# Redesigning a minibinder against a tautomerase family protein

Our target is a tautomerase family protein with this sequence: MPFVRIDAHGGGTDDDRLDALGRAVHDALVEALGIPPDDRFQVLTAHDAARGTLRYDDYPGVRRDAGIVFVAITLRAGRTTRQKAALYGRIAQLAEEYAGTDPRNVFVTLTENTSADWSLGNGLAQYVGSGSC

Our starting design is a minibinder of 65 residues: LGHLSPAEKQREFDKLAGHINRQRGFYRRLAAEARAAGDEELPSFEAMLRDLDAEEARLRRFYFN

Backbone model:
């Protein structure tokens, strides 16, 4: 179960590019981590570039621009360093293919948690079977 | 869970177990490839398979105990 947040510049009815980014990240998760295709949970946010709400530097030598895309993924721990590297590479590839995003603008971070850190609805912790009966 | 019918419990369990089964298949393939190649990641894939089995057992107890 990954939870994804994507923040990118966009305007008004520019839903197609943000949707394409969402599809790119989901397909990368399916391919690189074996996430089930029907396991998609995303928040997609378009920012008006004139408002300056997406901020970026060039550290550690990556020249980013207004095409910046921030991808934050929360998922349970257990994946290897190589699996994570494969995920980052595939996100960048598919973001370019689906949305025309330059790979230099794809900024990804992962936050790992445990089965106990999820409630999928109804106030239940479904993964841990929430304690005693 | 007391508010779920037996049919609702079965449907929820089947969805969760279906996701576990797809992940199990994925990690079985990775483990097989790693074993054939002598890949150092094999123990990590085997640990994931054990975790998936434990998760299914916990879910089964929760829904049908």
């Amino acid at each position: 179960m990954p939870f994804v947040r994507i923040d990118a510049h966009g305007g008004g009815t520019d839903d197609d590019r943000l949707d394409a980014l969402g599809r790119a990240v989901h397909d990368a998760l399916v391919e690189a981590l074996g996430i089930p295709p029907d396991d998609r949970f995303q928040v997609l946010t378009a920012h008006d570039a004139a408002r300056g709400t997406l901020r970026y530097d060039d550290y550690p030598g990556v020249r980013r621009d207004a095409g910046i895309v921030f991808v934050a993924i929360t998922l349970r721990a257990g994946r290897t360093t190589r699996q994570k590297a494969a995920l980052y590479g595939r996100i960048a590839q598919l973001a370019e293919e689906y949305a025309g995003t330059d790979p230099r603008n794809v900024f990804v971070t992962l936050t790992e948690n445990t089965s106990a850190d999820w409630s999928l609805g109804n106030g239940l912790a479904q993964y841990v079977g929430s304690g005693s009966c | 869970l007391g508010h779920l019918s037996p049919a609702e419990k079965q449907r929820e369990f089947d969805k969760l177990a279906g996701h576990i089964n797809r992940q199990r298949g994925f990690y079985r393939r990775l483990a097989a490839e790693a074993r054939a190649a002598g890949d150092e990641e094999l123990p990590s894939f085997e640990a994931m398979l054990r975790d998936l089995d434990a998760e299914e057992a916990r879910l089964r107890r929760f829904y049908f105990n």

Let's look at the site. One stretch of the target offers a nonpolar surface from Leu33 to Pro37, followed by acidic Asp38 and Asp39. Another, from Arg76 to Gln83, is rich in arginine. The binder's first helix lies mainly against the former, and its connecting loop and second helix meet the latter. The second helix also reaches the target's tail near Gly129.

Every structure and every effect on binding here comes from computation, with nothing measured in an experiment. We compare each mutant with the incumbent, the best design so far.

## Y27Q and L59F

We begin with Y27Q in the first helix and L59F in the second, a pair predicted to be strongly deleterious. The binder's Tyr27 hydrogen-bonds to target Gln83, while its Leu59 only grazes target Gln126 and Tyr127. The mutant cannot be placed reliably on the target. Perhaps the shorter glutamine fails to reach Gln83, but either substitution could be responsible. We keep the starting design.

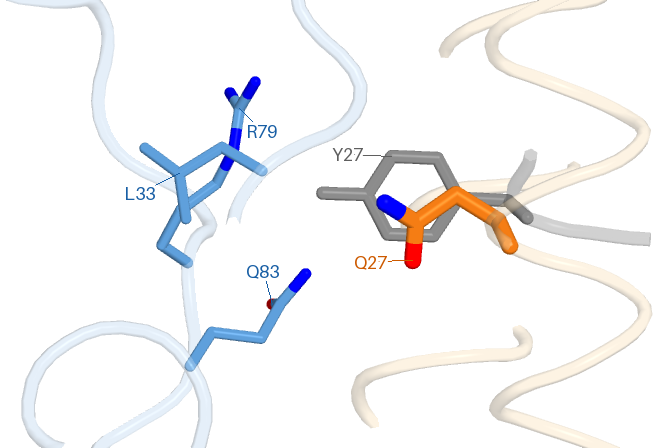
Y27Q near target Leu33, Arg79 and Gln83, with the old side chain gray, the new one orange and target residues blue. Throughout, dashed lines are the polar contacts of just the one model drawn; the text follows the consensus of the predictions, so the two can differ.

## L1F

At the binder's N-terminus, L1F is predicted to be neutral. The leucine has no stable contact, and phenylalanine merely brushes target Leu124 and Cys133, probably burying too little surface to matter. The incumbent stays.

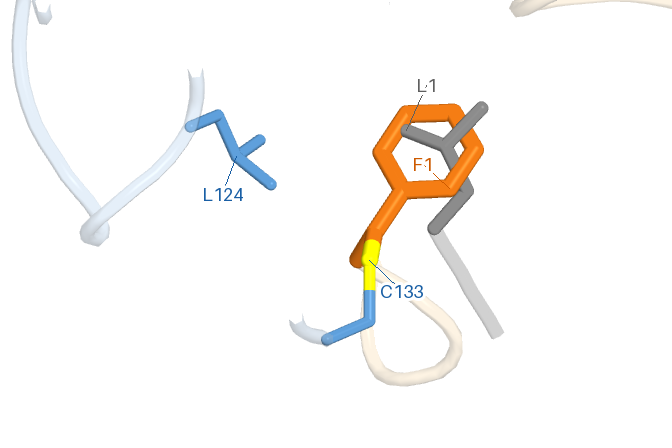
L1F beside target Leu124 and Cys133.

## R22F, Q23Y and F26W

Now we put R22F, Q23Y and F26W into the first helix, and the combination is predicted to be beneficial. Binder position 22 gives up a salt bridge to target Asp38 and spreads its packing from Pro36 to Ile35 and Pro37 as well. Position 23 loses hydrogen bonds to target Arg79 and the backbone of Leu33 and Gly34; its tyrosine instead bonds to the backbone of target Met1 and rests against Ile35 and Pro36. Position 26 still covers target Leu33 and Gly34.

Aromatic rings suit proline surfaces, so the added packing may outweigh the lost polar contacts, though we cannot credit any one substitution. This mutant becomes the incumbent.

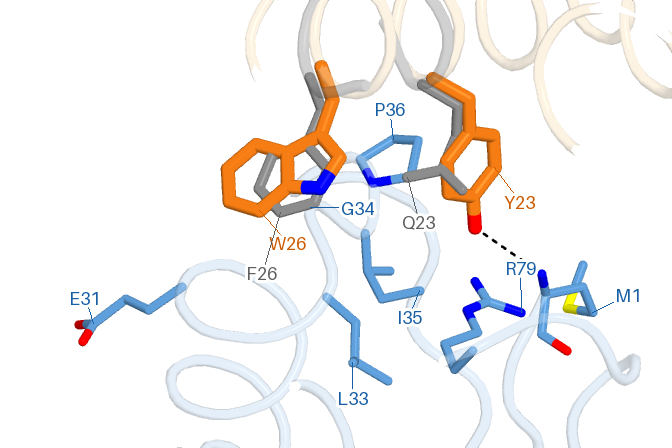
Q23Y and F26W with target Met1, Leu33 through Pro36, and Arg79.

## E41W

E41W, at the start of the second helix, is predicted to be strongly deleterious. The binder's Glu41 lies against target Thr80 and Arg82, hydrogen-bonding to the first and forming a salt bridge with the second. With tryptophan, no trustworthy arrangement of the complex emerges. A bulky, uncharged ring presumably cannot replace the carboxylate, and we keep Glu41.

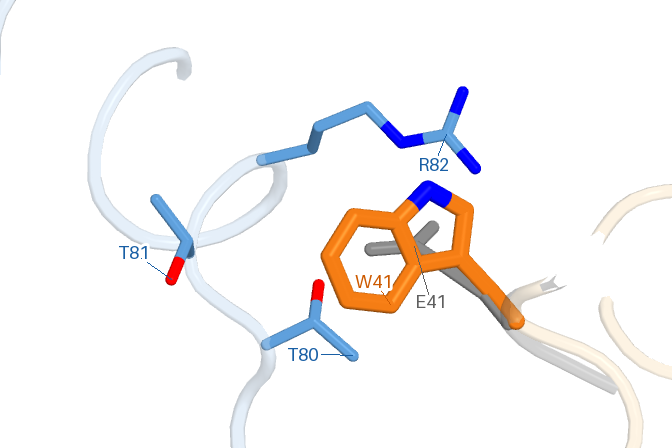
E41W laid onto the earlier design's pose, with target Thr80, Thr81 and Arg82.

## L16M and Y23E

Back in the first helix, L16M and Y23E together are predicted to be beneficial. The binder's Met16 contacts target Gln126 and Tyr127, just as leucine does. Its Glu23 stays against target Pro36 but gives up the tyrosine's contacts with Ile35 and Met1. Elsewhere, binder Lys15 gains a salt bridge to target Asp38, and binder Arg58 a hydrogen bond to the backbone of target Tyr127.

The gain may come from those indirect changes, or from placing an acid near the target's arginines. We carry both substitutions forward.

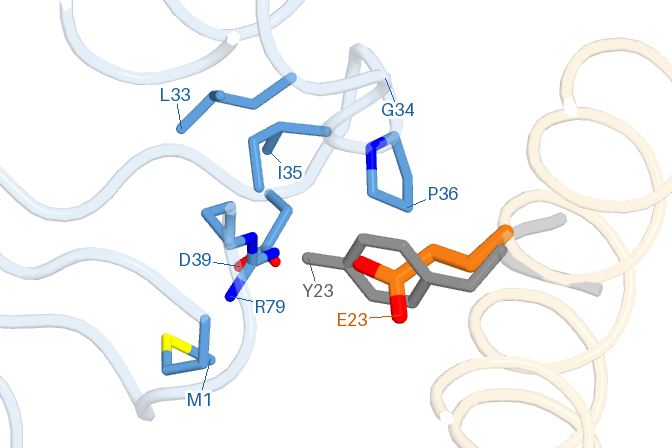
Y23E among target Met1, Leu33 through Pro36, Asp39 and Arg79.

## K15R

What about K15R, in the same helix? It is predicted to be neutral. Lysine and arginine each form a salt bridge with target Asp38, so either positive side chain seems to serve. The incumbent retains Lys15.

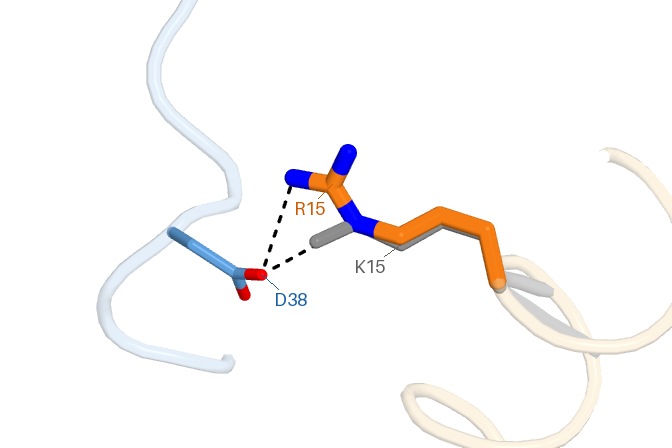
K15R beside target Asp38.

## F22W and W26F

Exchanging the first helix's rings through F22W and W26F is predicted to be beneficial. The binder's Trp22 keeps target Pro36 and Pro37, loses Ile35, and adds a hydrogen bond to the Gly34 backbone. Its Phe26 covers target Leu33 and Gly34 as the larger ring does. Farther away, binder Phe62 loses contact with target Ser130.

Tryptophan has a ring NH that phenylalanine lacks, which makes the new bond an attractive explanation, although the substitutions are not tested separately. This is our new incumbent, with position 26 back at its starting residue.

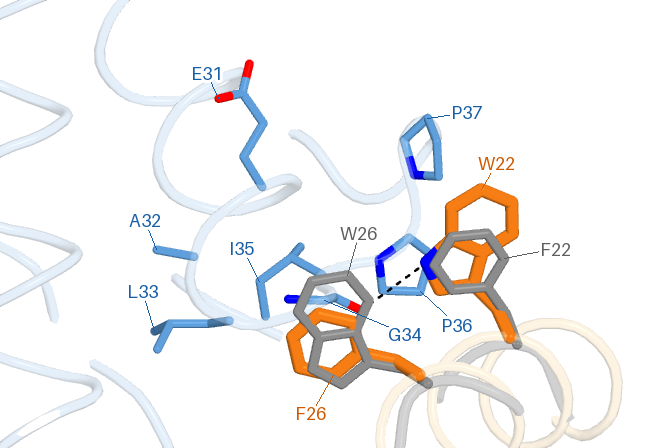
F22W and W26F along target Glu31 through Pro37.

## F45T

In the second helix, F45T is predicted to be deleterious. The binder's Phe45 only skims target Thr80 and Gln83, and threonine makes no lasting contact. Notice, though, that binder Tyr27 switches its hydrogen bonding from target Gln83 to Arg79 and the Leu33 backbone. The large ring may therefore help position other binder side chains. Phe45 stays.

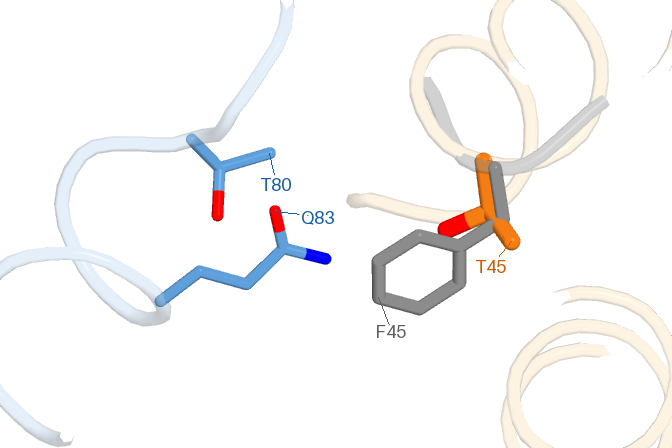
F45T near target Thr80 and Gln83.

## E23R, Y27R and L59Y

Next come E23R and Y27R in the first helix with L59Y in the second, and the mutant is predicted to be strongly deleterious. In this incumbent, binder Glu23 has a salt bridge to target Arg79. Arginine there still touches target Pro36 but brings positive charge near Arg76. Binder Arg27 loses the bond to target Gln83 and sits close to Arg79.

Binder Tyr59 and Phe62 gain packing against target Tyr127 and Gln126 respectively, while binder Met48 leaves target Gly78. Charge repulsion is the likeliest reading of this mixture, and we keep none of the substitutions.

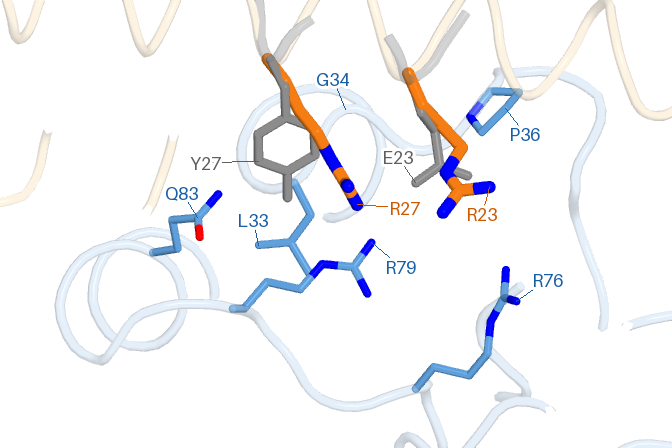
E23R and Y27R with target Pro36, Arg76, Arg79 and Gln83.

## S44M and L59Y

Pairing S44M with L59Y, both in the second helix, is predicted to be deleterious. Binder Met44 settles against target Thr80, which serine hardly reaches. This time binder Tyr59 makes only glancing contact with target Gln126 and Tyr127, and binder Met16 loses its packing against both. That loss may outweigh the local gain, but we cannot say which substitution causes it. The incumbent stands.

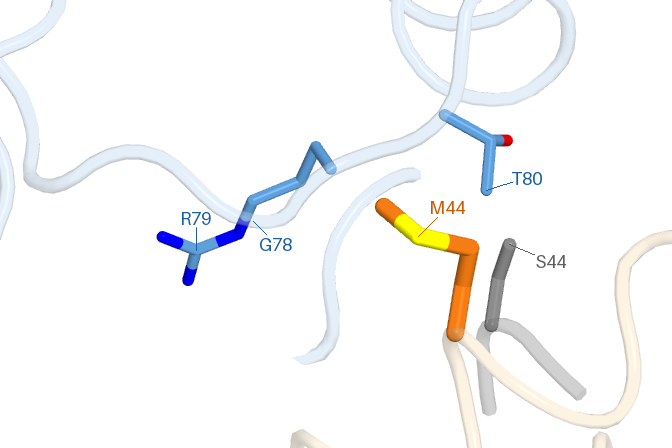
S44M beside target Gly78, Arg79 and Thr80.

## K15Y and H19E

The first-helix substitutions K15Y and H19E are predicted to be strongly deleterious together. Binder Lys15 has no persistent contact in this incumbent, and tyrosine just grazes target Asp38. Binder His19, however, nestles against target Pro36, Asp38 and Asp39 and hydrogen-bonds to Asp38. Glutamate keeps only the proline contact and sets a negative charge beside both aspartates, which probably repel it. We discard this mutant.

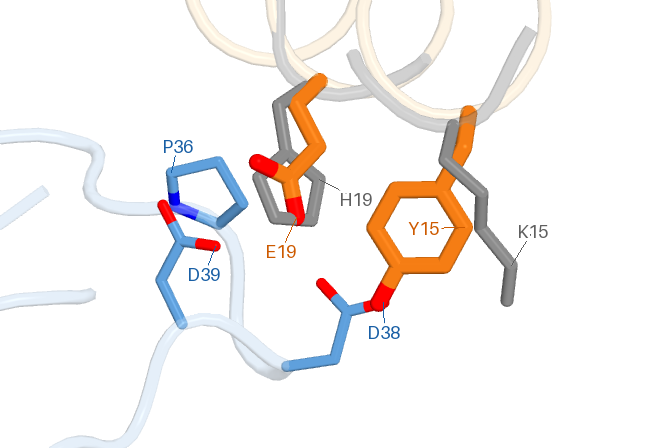
H19E and K15Y with target Pro36, Asp38 and Asp39.

## H19Y

On its own, H19Y is predicted to be deleterious. Tyrosine still lies against target Pro36 and Asp38, but it loses Asp39, and its hydrogen bond goes to the backbone of Asp38. No negative charge is added here, which suggests that histidine's size and bonding geometry matter too. We keep His19.

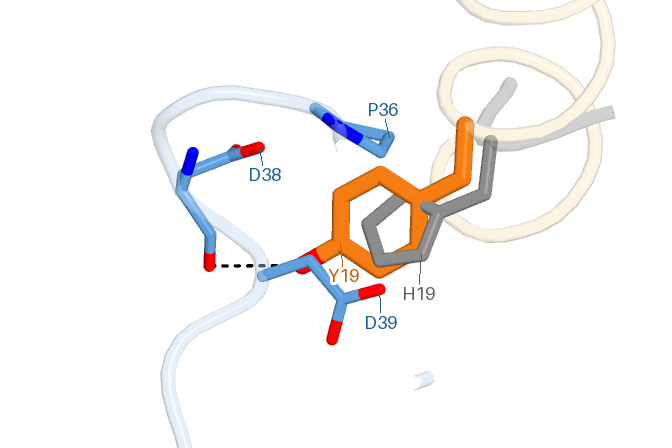
H19Y against target Pro36, Asp38 and Asp39.

## D39E and F62Y

Take D39E in the binder's connecting loop with F62Y in its second helix: the effect is predicted to be strongly deleterious. Binder position 39 keeps its salt bridge to target Arg82, and position 62 still rests on target Gly129. Yet the binder shifts on the target, and its Met16 loses target Tyr127. The local contacts don't explain so large an effect. Neither substitution is kept.

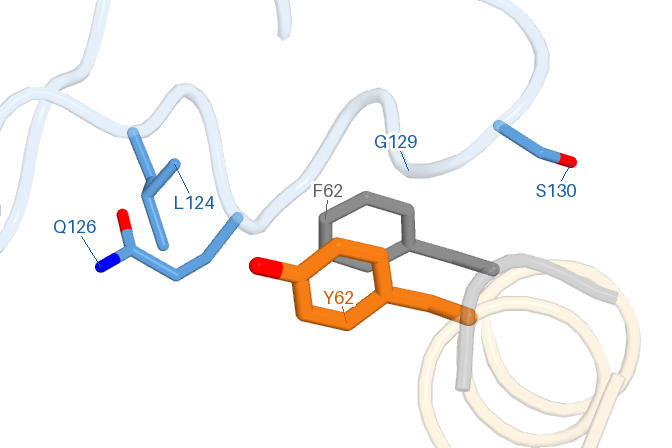
F62Y near target Leu124, Gln126, Gly129 and Ser130.

## H19Y and F45Y

A mutant with one substitution in each helix, H19Y and F45Y, is predicted to be deleterious. Binder Tyr19 touches target Pro36 and Asp38 but lacks histidine's hydrogen bond and its contact with target Asp39. Position 45 remains at the fringe of target Thr80 and Gln83, and binder Phe62 picks up target Ser130. Since H19Y alone is also unfavorable, it plausibly accounts for the result. The incumbent is unchanged.

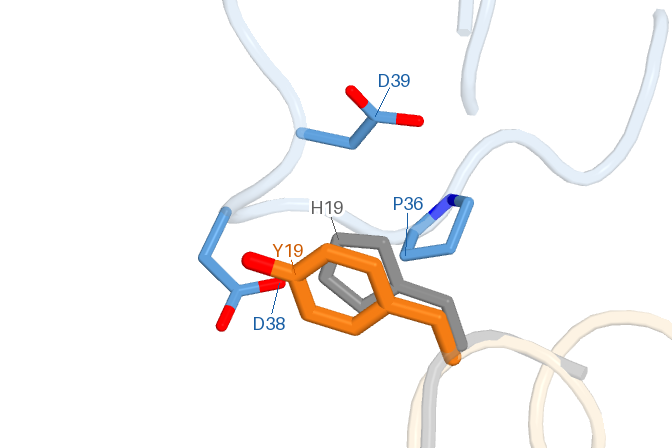
H19Y with target Pro36, Asp38 and Asp39.

## L1F on the current incumbent

We return to L1F, which in this background is again predicted to be neutral. Both side chains make only light contact with target Leu124, so the ring appears to add nothing. Leu1 stays.

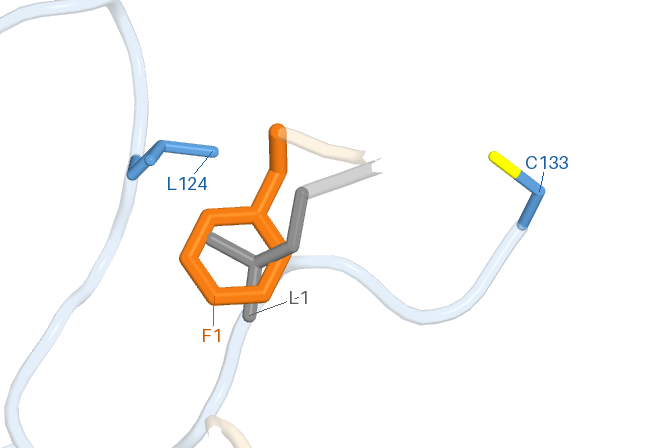
L1F near target Leu124 and Cys133.

## L1Q

A polar residue at the same terminus, L1Q, is predicted to be neutral as well. Glutamine brushes target Leu124 much as leucine does. With aliphatic, aromatic and polar side chains faring alike, this position seems to contribute little, and we leave it alone.

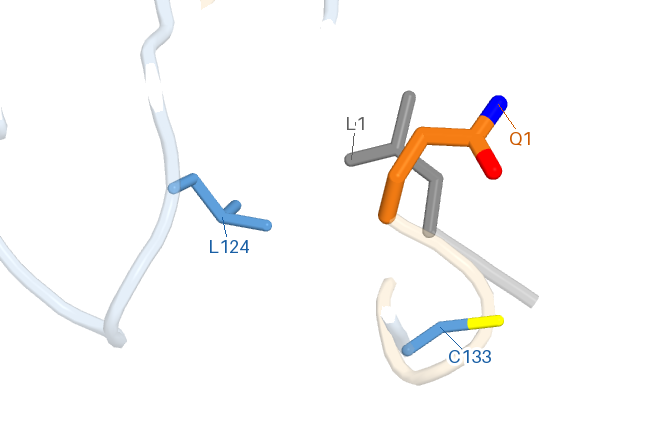
L1Q near target Leu124 and Cys133.

## E55M

E55M, in the second helix, is predicted to be beneficial. The binder's Glu55 forms a salt bridge with target Arg76, whereas methionine fits against target Arg76, Ser115 and Tyr127. Arg76 finds a new acidic partner in binder Glu23. Meanwhile, binder Met48 gains contact with target Arg79, and binder Arg58 hydrogen-bonds to target Ser115.

Here we can credit a single substitution. The likely reason is that a flexible, nonpolar side chain buries more surface while another acid takes over the charge pairing. This mutant becomes the incumbent.

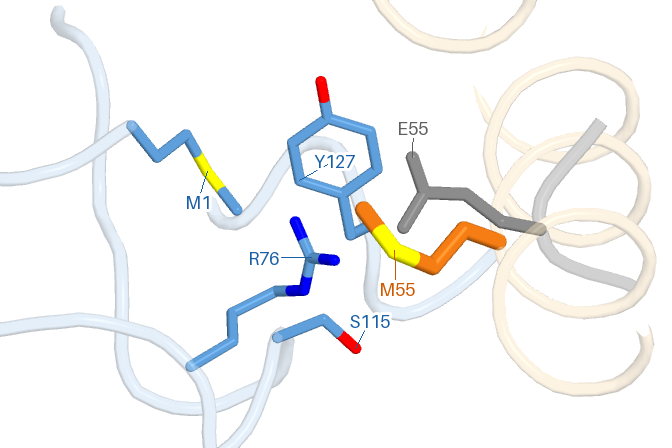
E55M among target Met1, Arg76, Ser115 and Tyr127.

## L16M, R22W, Q23E and E55M together

The best design overall carries these substitutions and is predicted to bind far better than the start, with a confidently modelled interface.

Here is its sequence: LGHLSPAEKQREFDKMAGHINWERGFYRRLAAEARAAGDEELPSFEAMLRDLDAMEARLRRFYFN

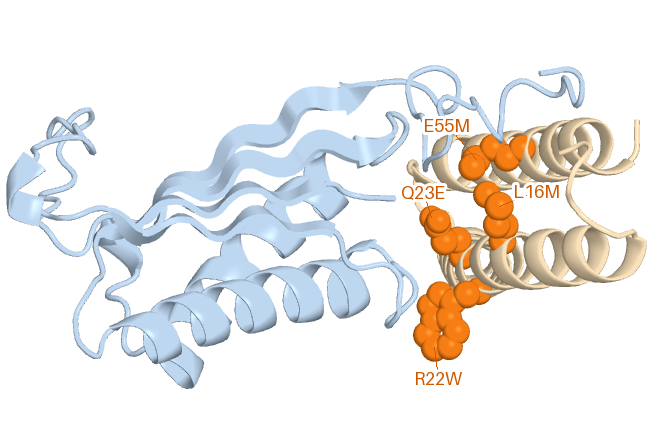
The final complex, with the target pale blue, the binder pale orange and side chains that differ from the start as orange spheres.

So what does this target want? Along the binder's first helix, the predictions favor aromatic rings at 22 and 26 over target Leu33 through Pro37, with Trp22 also offering a hydrogen bond. They favor histidine at 19 beside the target's aspartates, and keeping tyrosine at 27 for target Gln83.

Facing the target's arginines, they favor acids: binder Glu23 for Arg76 and Arg79, and binder Asp39, Glu40 and Glu41 for Arg82. At 55, however, they prefer methionine's packing to a salt bridge. Binder Met16, Arg58, Leu59 and Phe62 line the target's tail, Met48 covers target Gly78 and Arg79, and Phe45 seems to lend indirect support.

The predictions argue against tryptophan at 41, tyrosine at 19 and threonine at 45. From combined substitutions, they also caution against an acid at 19, positive charges at 23 and 27, the pairs Y27Q with L59F and S44M with L59Y, and even a pair as conservative as D39E with F62Y.